# Swaps in a minibinder against an SH3 domain-containing protein

The target is an SH3 domain-containing protein from Rhabditida, possibly just one domain of it.

Target sequence: MIIYSLSTATIYILLEFSLFPFSYVSPFSVLSGGYVVIHEYAPSNGAAPLVLGERVHVVDNGDPDWLHGFREHDRTERLLSFPATCVAMVQPGEQAMKILQNVAVPEIKLRLYRDQVVFAQPDSLHDGKVTVRTAHNAFAPCPLSSLALV

Starting binder: MSREERKERLLKKVKALIKIAEKAKKKKPSEEIKFILSELKYMEEMLKKPYPPIEFLELILKSNKDELKEFLEKYFGENGEELIEEIFSQ

Structure prediction before any mutation:
């Protein structure tokens, strides 16, 4: 029987032991810059929701739970607040993508879920699979056929 | 159902699963039950955040129902299976 991770913590431990010199994961911090919406956010005030895959620019305000920023395509750059849980930073060279259907990676006890946003690594296509990073810094091979642009 | 009601309902399920997993761990400790318990506690922590990703967490539980049921059957037999079914039917 295979028990799948309900989070991404397992892959972090494996990377630490197996690839430690090259796989350091920094402590969590809020940084200004380009982010992508990884979970839909519907503000209670009736403002337009942040939808999956939408790009936002984050301006650090010192609140770890409620980030400030603006929609990347909003020419007026109107500031709004949104939960830190709903966005993730895009690292250099990464392509944000969406999982089309659940993908199992049983050798590392990881499952990727439909509509989960992941970050395809540059130059990682090999044998029809792309290395993807989850928002919690797990890395897994994922069939290209299971990915779509967001 | 409101977003707060969905969150409270899901949190109740996660807390019930934690209680069952703690009983299983007490009966027969294993690396697998320790892992399952840590994952459930992480899910509980996520649900306490200001805007938890409720739909995603619901999908995670639904996607892993059969594995949880099969695993806890090893600890409690049909009684464990019935408890899981009851929790997920809420």
């Amino acid at each position: 029987m295979i028990i799948y991770s309900l989070s991404t913590a397992t892959i972090y431990i494996l990377l630490e032991f197996s690839l430690f010199p090259f796989s350091y994961v920094s402590p969590f911090s809020v940084l200004s810059g380009g982010y992508v919406v990884i979970h839909e956010y519907a503000p209670s005030n009736g403002a337009a929701p942040l939808v999956l895959g939408e790009r936002v620019h984050v301006v650090d305000n010192g609140d770890p739970d409620w980030l400030h920023g603006f929609r990347e395509h909003d020419r007026t750059e109107r500031l709004l607040s949104f939960p830190a849980t709903c966005v993730a930073m895009v690292q250099p060279g990464e392509q944000a993508m969406k999982i089309l259907q659940n993908v199992a990676v049983p050798e590392i006890k990881l499952r990727l879920y439909r509509d989960q946003v992941v970050f395809a690594q540059p130059d990682s296509l090999h044998d029809g699979k792309v290395t993807v990073r989850t928002a919690h810094n797990a890395f897994a091979p994922c069939p290209l056929s299971s990915l779509a642009l967001v | 159902m409101s977003r707060e009601e969905r969150k409270e309902r899901l949190l109740k399920k996660v807390k019930a699963l934690i209680k069952i997993a703690e009983k299983a761990k007490k009966k027969k400790p294993s690396e697998e039950i320790k892992f399952i318990l840590s994952e459930l506690k992480y899910m509980e922590e996520m649900l306490k955040k200001p805007y938890p990703p409720i739909e995603f967490l619901e999908l995670i539980l639904k996607s892993n129902k059969d594995e949880l049921k099969e695993f806890l059957e090893k600890y409690f037999g049909e009684n464990g299976e019935e408890l899981i079914e009851e929790i997920f039917s809420q």

All structures here, and all verdicts on binding, come from calculation rather than measurement.

## F35L+L40Y

Predicted binding is much weaker than for the starting binder, our initial working design. In binder helix 2, F35 lay against target I3 and S5, and L40 against target L6. The binder repositions, leaving L35 beside target K109 and Y40 without a lasting partner. Disrupted hydrophobic packing is a plausible cause, though either swap could be responsible.

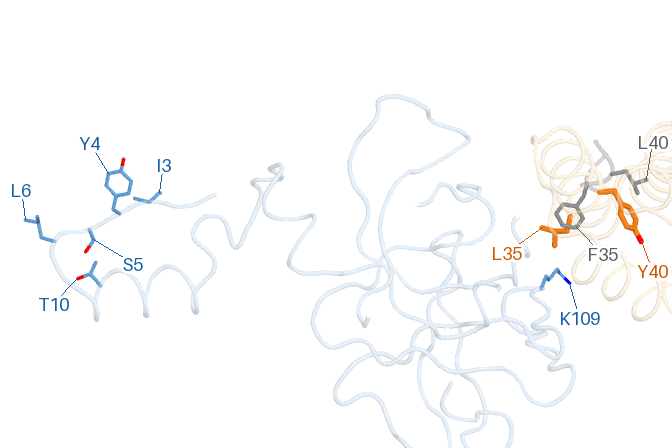
F35L+L40Y near target I3, S5, L6 and K109, with old side chains gray, new ones orange and target residues blue. In every panel, a dashed line is a polar contact in that particular model; only those that persist from model to model count as bonds in the text.

## E39R+E70D

The calculation strongly disfavors this pair and finds no reliable binding arrangement. Binder E39 had hydrogen-bonded to target S5, S7 and the backbone of L6 and S7, while E70 in helix 3 touched target M1. Arginine cannot accept hydrogen bonds as glutamate does, which may matter, but the swaps' effects cannot be separated.

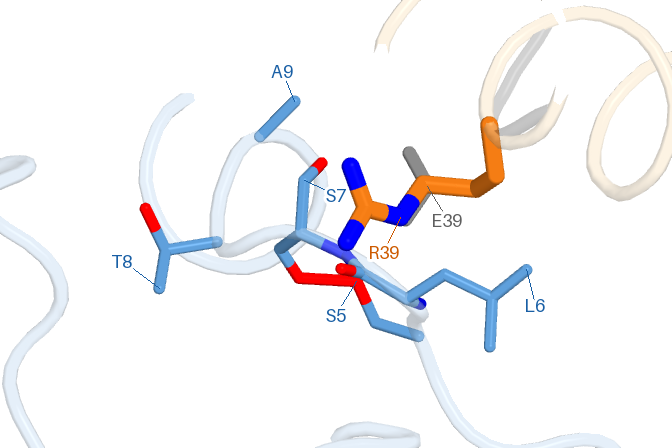
E39R, overlaid on the earlier pose, near target S5, L6 and S7.

## L61F+E82D

This design ranks worse. Neither position, in binder helices 3 and 4, holds on to the target before or after. Elsewhere, binder Y51 loses its hydrogen bond to the backbone of target A42, for reasons the contacts do not reveal.

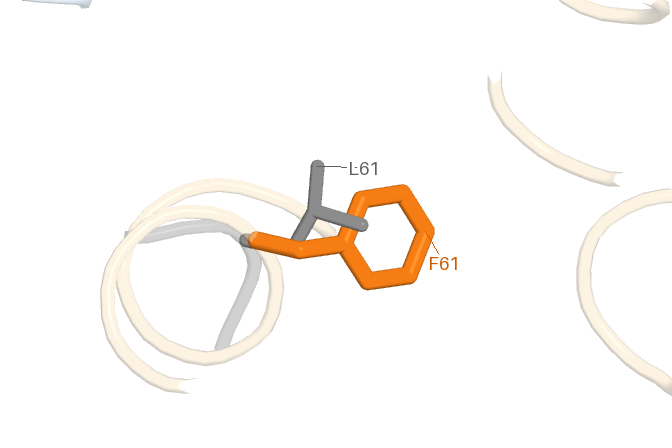
L61F, with no target residue close enough to draw.

## E67D

Computed binding goes down. Aspartate preserves the salt bridge from binder helix 3 to target R111, but binder Y42 loses its hydrogen bond to target H136, and M46 gains contact with target T85. Perhaps the shorter acid reaches its partner only by straining the fit elsewhere.

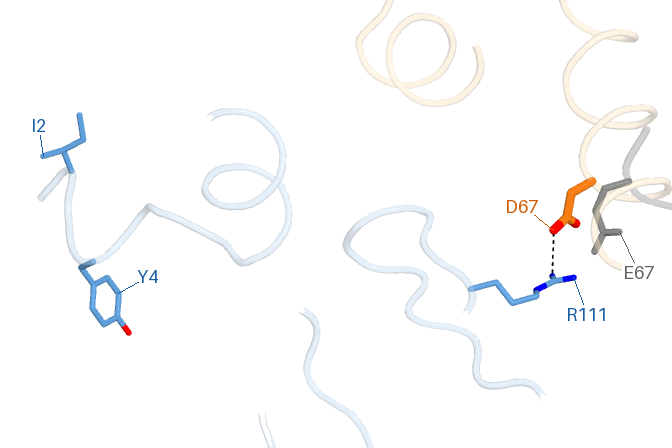
E67D beside target I2, Y4 and R111.

## P50I+E70L

The modelled interaction gets far weaker. Isoleucine meets target D65 and W66 just as the binder's loop proline did, but L70 gives up target M1 and the binder moves. Losing proline's rigidity could unsettle the loop, although the second swap may contribute too.

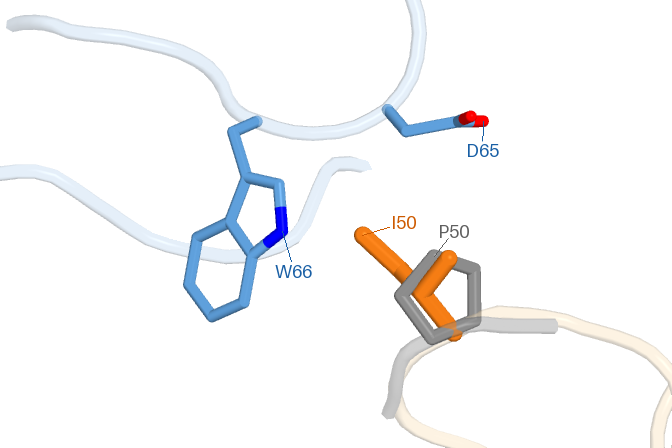
P50I beside target D65 and W66.

## Y51N+E70K

Predicted binding drops sharply, and the complex cannot be modelled with confidence. In the binder's loop, Y51 nestled among target Y41, P83 and C86, hydrogen-bonding to the backbone of target A42 and, through its own backbone, to T85. Asparagine is probably too small for that space, but the charge reversal at binder 70 clouds the comparison.

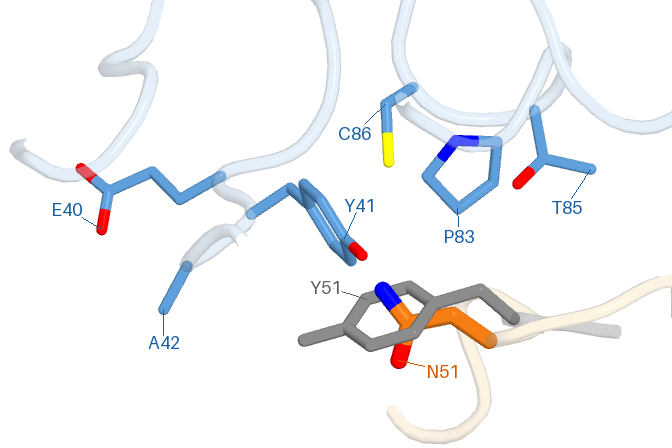
Y51N among target Y41, A42, P83, T85 and C86.

## E39W+L59I

The pair ranks worse. Tryptophan loses the glutamate's hydrogen bonds to the target's S5–S7 stretch and finds no replacement. In binder helix 3, L59 rested against target Y113, whereas I59 only grazes Y113, R114 and D115 as the binder shifts. The missing hydrogen bonds are the likelier cost.

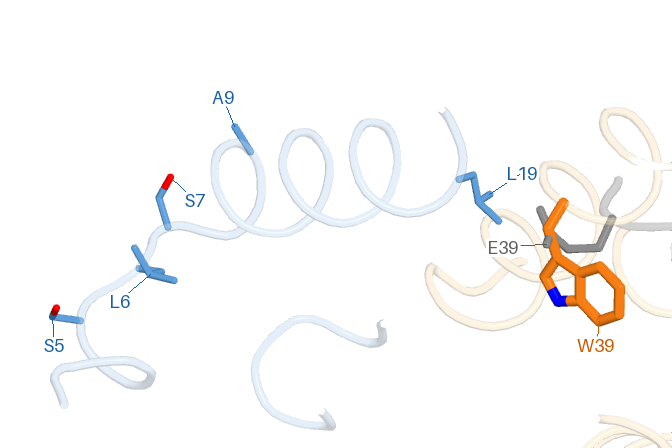
E39W near target S5, L6 and S7.

## P53M

Computed binding falls steeply. Methionine still touches target H39, but the binder resettles: F56 leaves H39, and Y51 loses its bond to target A42. New contacts, including a salt bridge from binder K49 to target D65, do not compensate. Proline may be setting the shape of this loop.

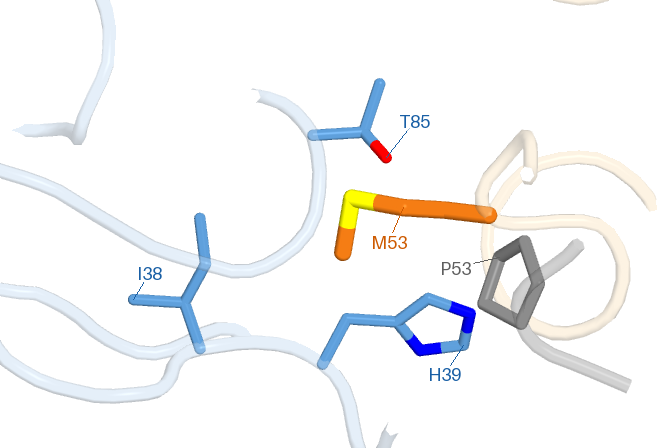
P53M near target I38, H39 and T85.

## E67Y

This swap is heavily disfavored by the calculation. The salt bridge to target R111 disappears, the tyrosine merely brushes that arginine, and the binder changes position. Together with E67D, this suggests the site needs both glutamate's charge and its reach.

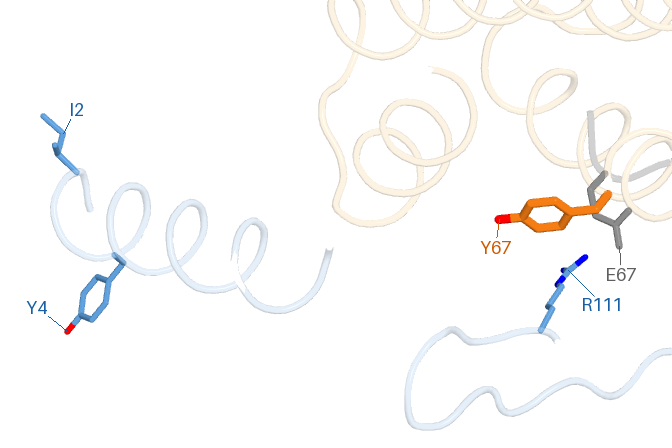
E67Y beside target I2, Y4 and R111.

## E39D

The modelled interaction gets weaker. Aspartate keeps the charge but none of the hydrogen bonds to target S5–S7. The binder slides, and its S63 backbone lets go of target R111. Since this swap stands alone, it suggests that side-chain length matters at 39.

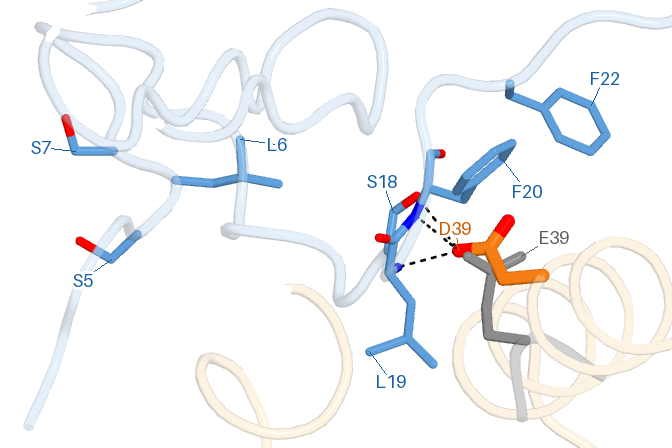
E39D near target S5, L6, S7 and L19.

## Y51H

The design ranks far worse, with no trustworthy placement on the target. Histidine is aromatic, but smaller and more polar than tyrosine. It probably cannot both fill the space by target Y41 and P83 and reach the A42 backbone.

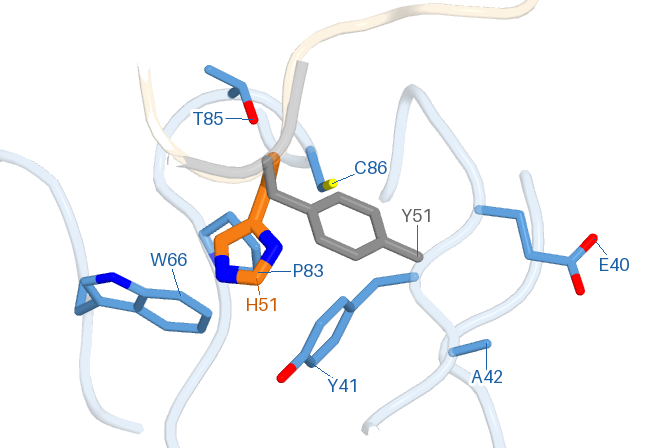
Y51H, overlaid on the earlier pose, among target Y41, A42, P83 and T85.

## E45F

Predicted binding is stronger, and E45F is carried forward into the working design. Neither residue at this helix 2 position makes lasting contact with the target, but binder K49 gains a salt bridge to target D65. Removing a nearby negative charge may free the lysine for that pairing.

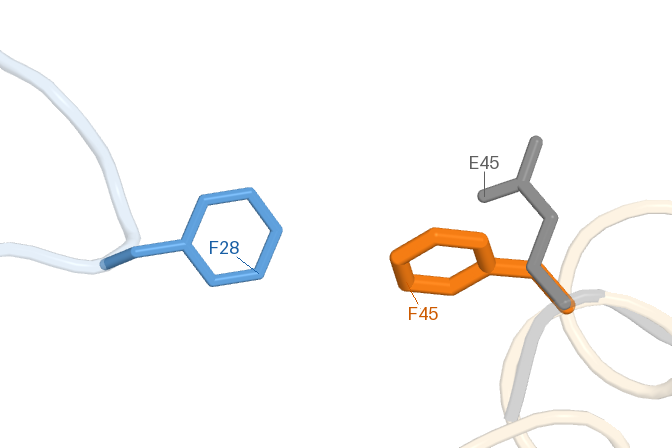
E45F near target F28.

## K34D

Computed binding goes down against the E45F working design. Neither side chain at this helix 2 position engages the target, yet the binder moves and its F35 loses target I3, Y4 and S5. The effect appears indirect, and its cause is unclear.

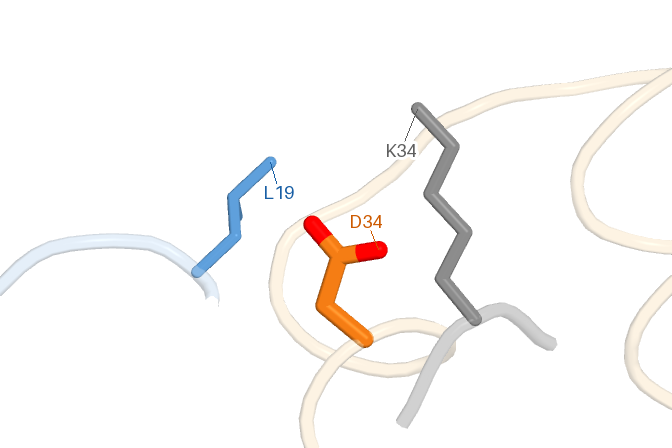
K34D near target L19.

## L40K

The calculation disfavors this swap by a wide margin and yields no dependable complex. Binder L40 made hydrophobic contact with target L6, where a charged lysine is a poor match. Since the design containing L40Y also fared badly, this spot may need a compact nonpolar side chain.

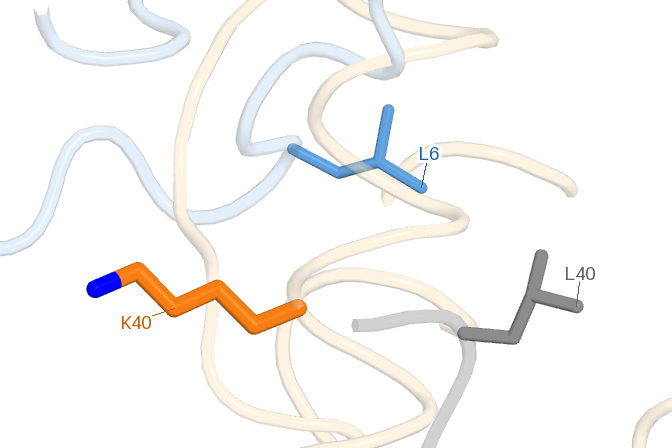
L40K, overlaid on the earlier pose, near target L6.

## E39L+L59N

Predicted binding is weaker. Leucine cannot make the glutamate's hydrogen bonds and only skims target Y113. N59 trades packing against target Y113 and R114 for a hydrogen bond to the R114 backbone. Binder helix 2 loses contacts with target I3, S5 and L6, echoing the disruption from E39D, though N59 may share responsibility.

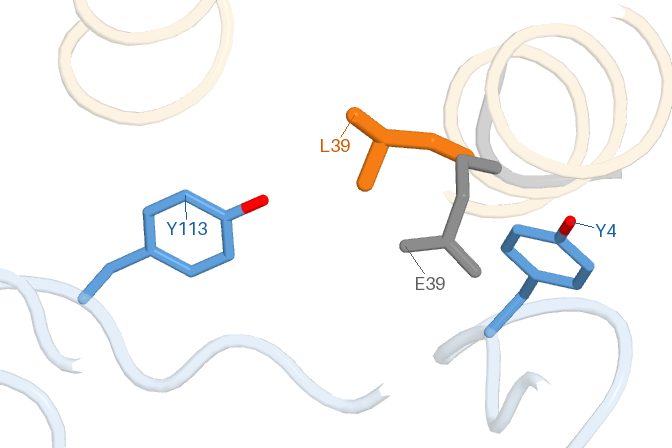
E39L, with the old binder overlaid on the new pose, near target Y4 and Y113.

## L59I+I60M

The modelled interaction gets stronger, and both swaps join E45F in the working design. In binder helix 3, position 59 moves from target Y113 and R114 to R114 and D115, while position 60 keeps target Y113 but leaves L6.

As the binder reseats, its F35 exchanges target I3, Y4 and S5 for R111. Binder E31 gains a salt bridge to target K109, and E39 hydrogen-bonds to target Y113. These new partners may explain the gain, which cannot be assigned to either swap alone.

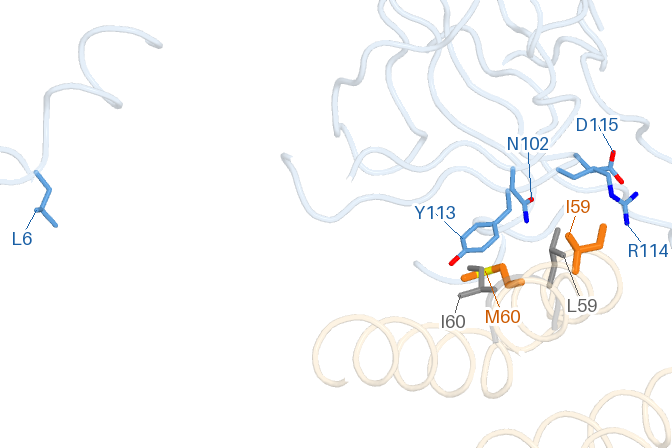
L59I+I60M near target L6, Y113, R114 and D115.

## K34D, revisited

This time the design ranks about the same, and the swap is not kept. Binder position 34 again stays clear of the target. The earlier penalty came with F35 losing target I3–S5, contacts this working design has already given up, so a swap's cost may depend on the pose.

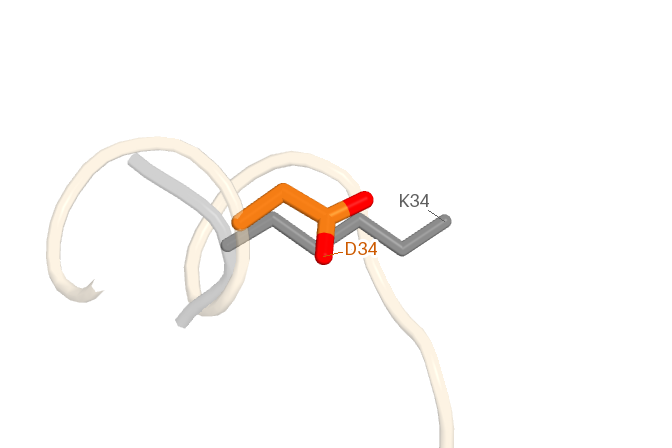
K34D, with no target residue close enough to draw.

## K49E+N64H

The calculation disfavors this pair. In the binder's loop, E49 replaces the salt bridge to target D65 with a close approach of like charges. H64, in helix 3, retains hydrogen bonds to target R111 and Y113 and adds packing, but binder Y51 and S63 lose bonds to target T85 and N102, respectively. Repulsion is the more obvious suspect, though it was not tested alone.

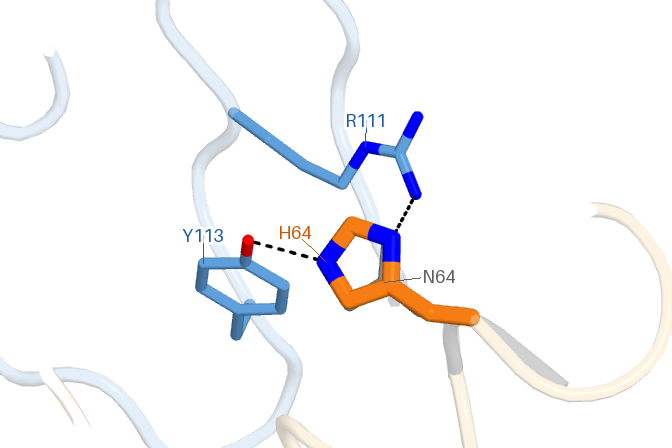
N64H, with the old binder overlaid on the new pose, beside target R111 and Y113.

## P53Y

Predicted binding is far weaker. Tyrosine keeps contact with target H39, but binder F56 loses H39 and M46 loses target T85. As with P53M, the binder's P50 backbone gains a hydrogen bond to T85, suggesting that a larger residue in place of proline rearranges the loop.

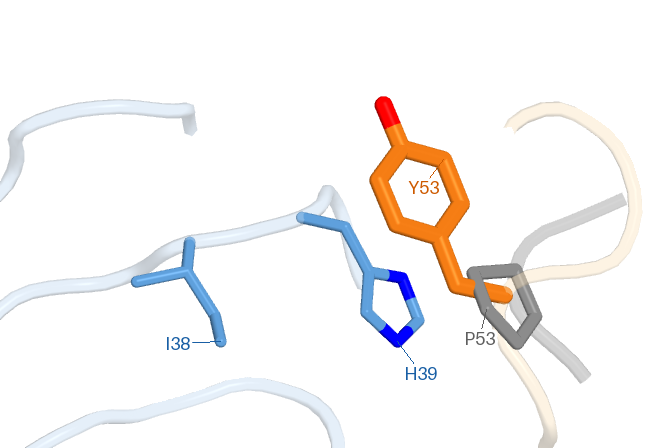
P53Y beside target I38 and H39.

## The final design and what the target wants

The best design overall is E45F+L59I+I60M, which ranks far better than the start and has a confidently predicted interface.

Final binder: MSREERKERLLKKVKALIKIAEKAKKKKPSEEIKFILSELKYMEFMLKKPYPPIEFLEIMLKSNKDELKEFLEKYFGENGEELIEEIFSQ

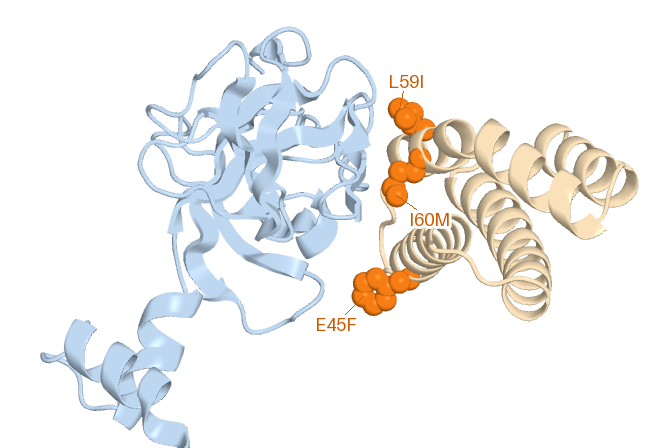
The final complex, with the target pale blue, the binder pale orange and side chains that differ from the start as orange spheres.

The predictions favor a binder loop with tyrosine at 51, against target Y41, A42 and P83, and proline at 53, against target H39. With less direct evidence, they support proline at 50 beside target W66 and a positive charge at 49 facing target D65. Phenylalanine at 45 appears to help indirectly.

On binder helix 3, they favor hydrophobic F56, I59 and M60 along target Y113–Q116, hydrogen bonding from S63 to target N102 and from N64 to target R111 and Y113, and glutamate at 67 for R111. On helix 2, E31 and F35 meet target K109, E39 bonds to target Y113, and Y42 to target H136. Glutamate at 39 and leucine at 40 were preferred, though tested only before the binder reseated.

The calculations argue against shortening the glutamates at 39 or 67, removing the charge at 67, shrinking the ring at 51, putting larger residues at 53, and placing a charge at 40 or, probably, an acid at 49.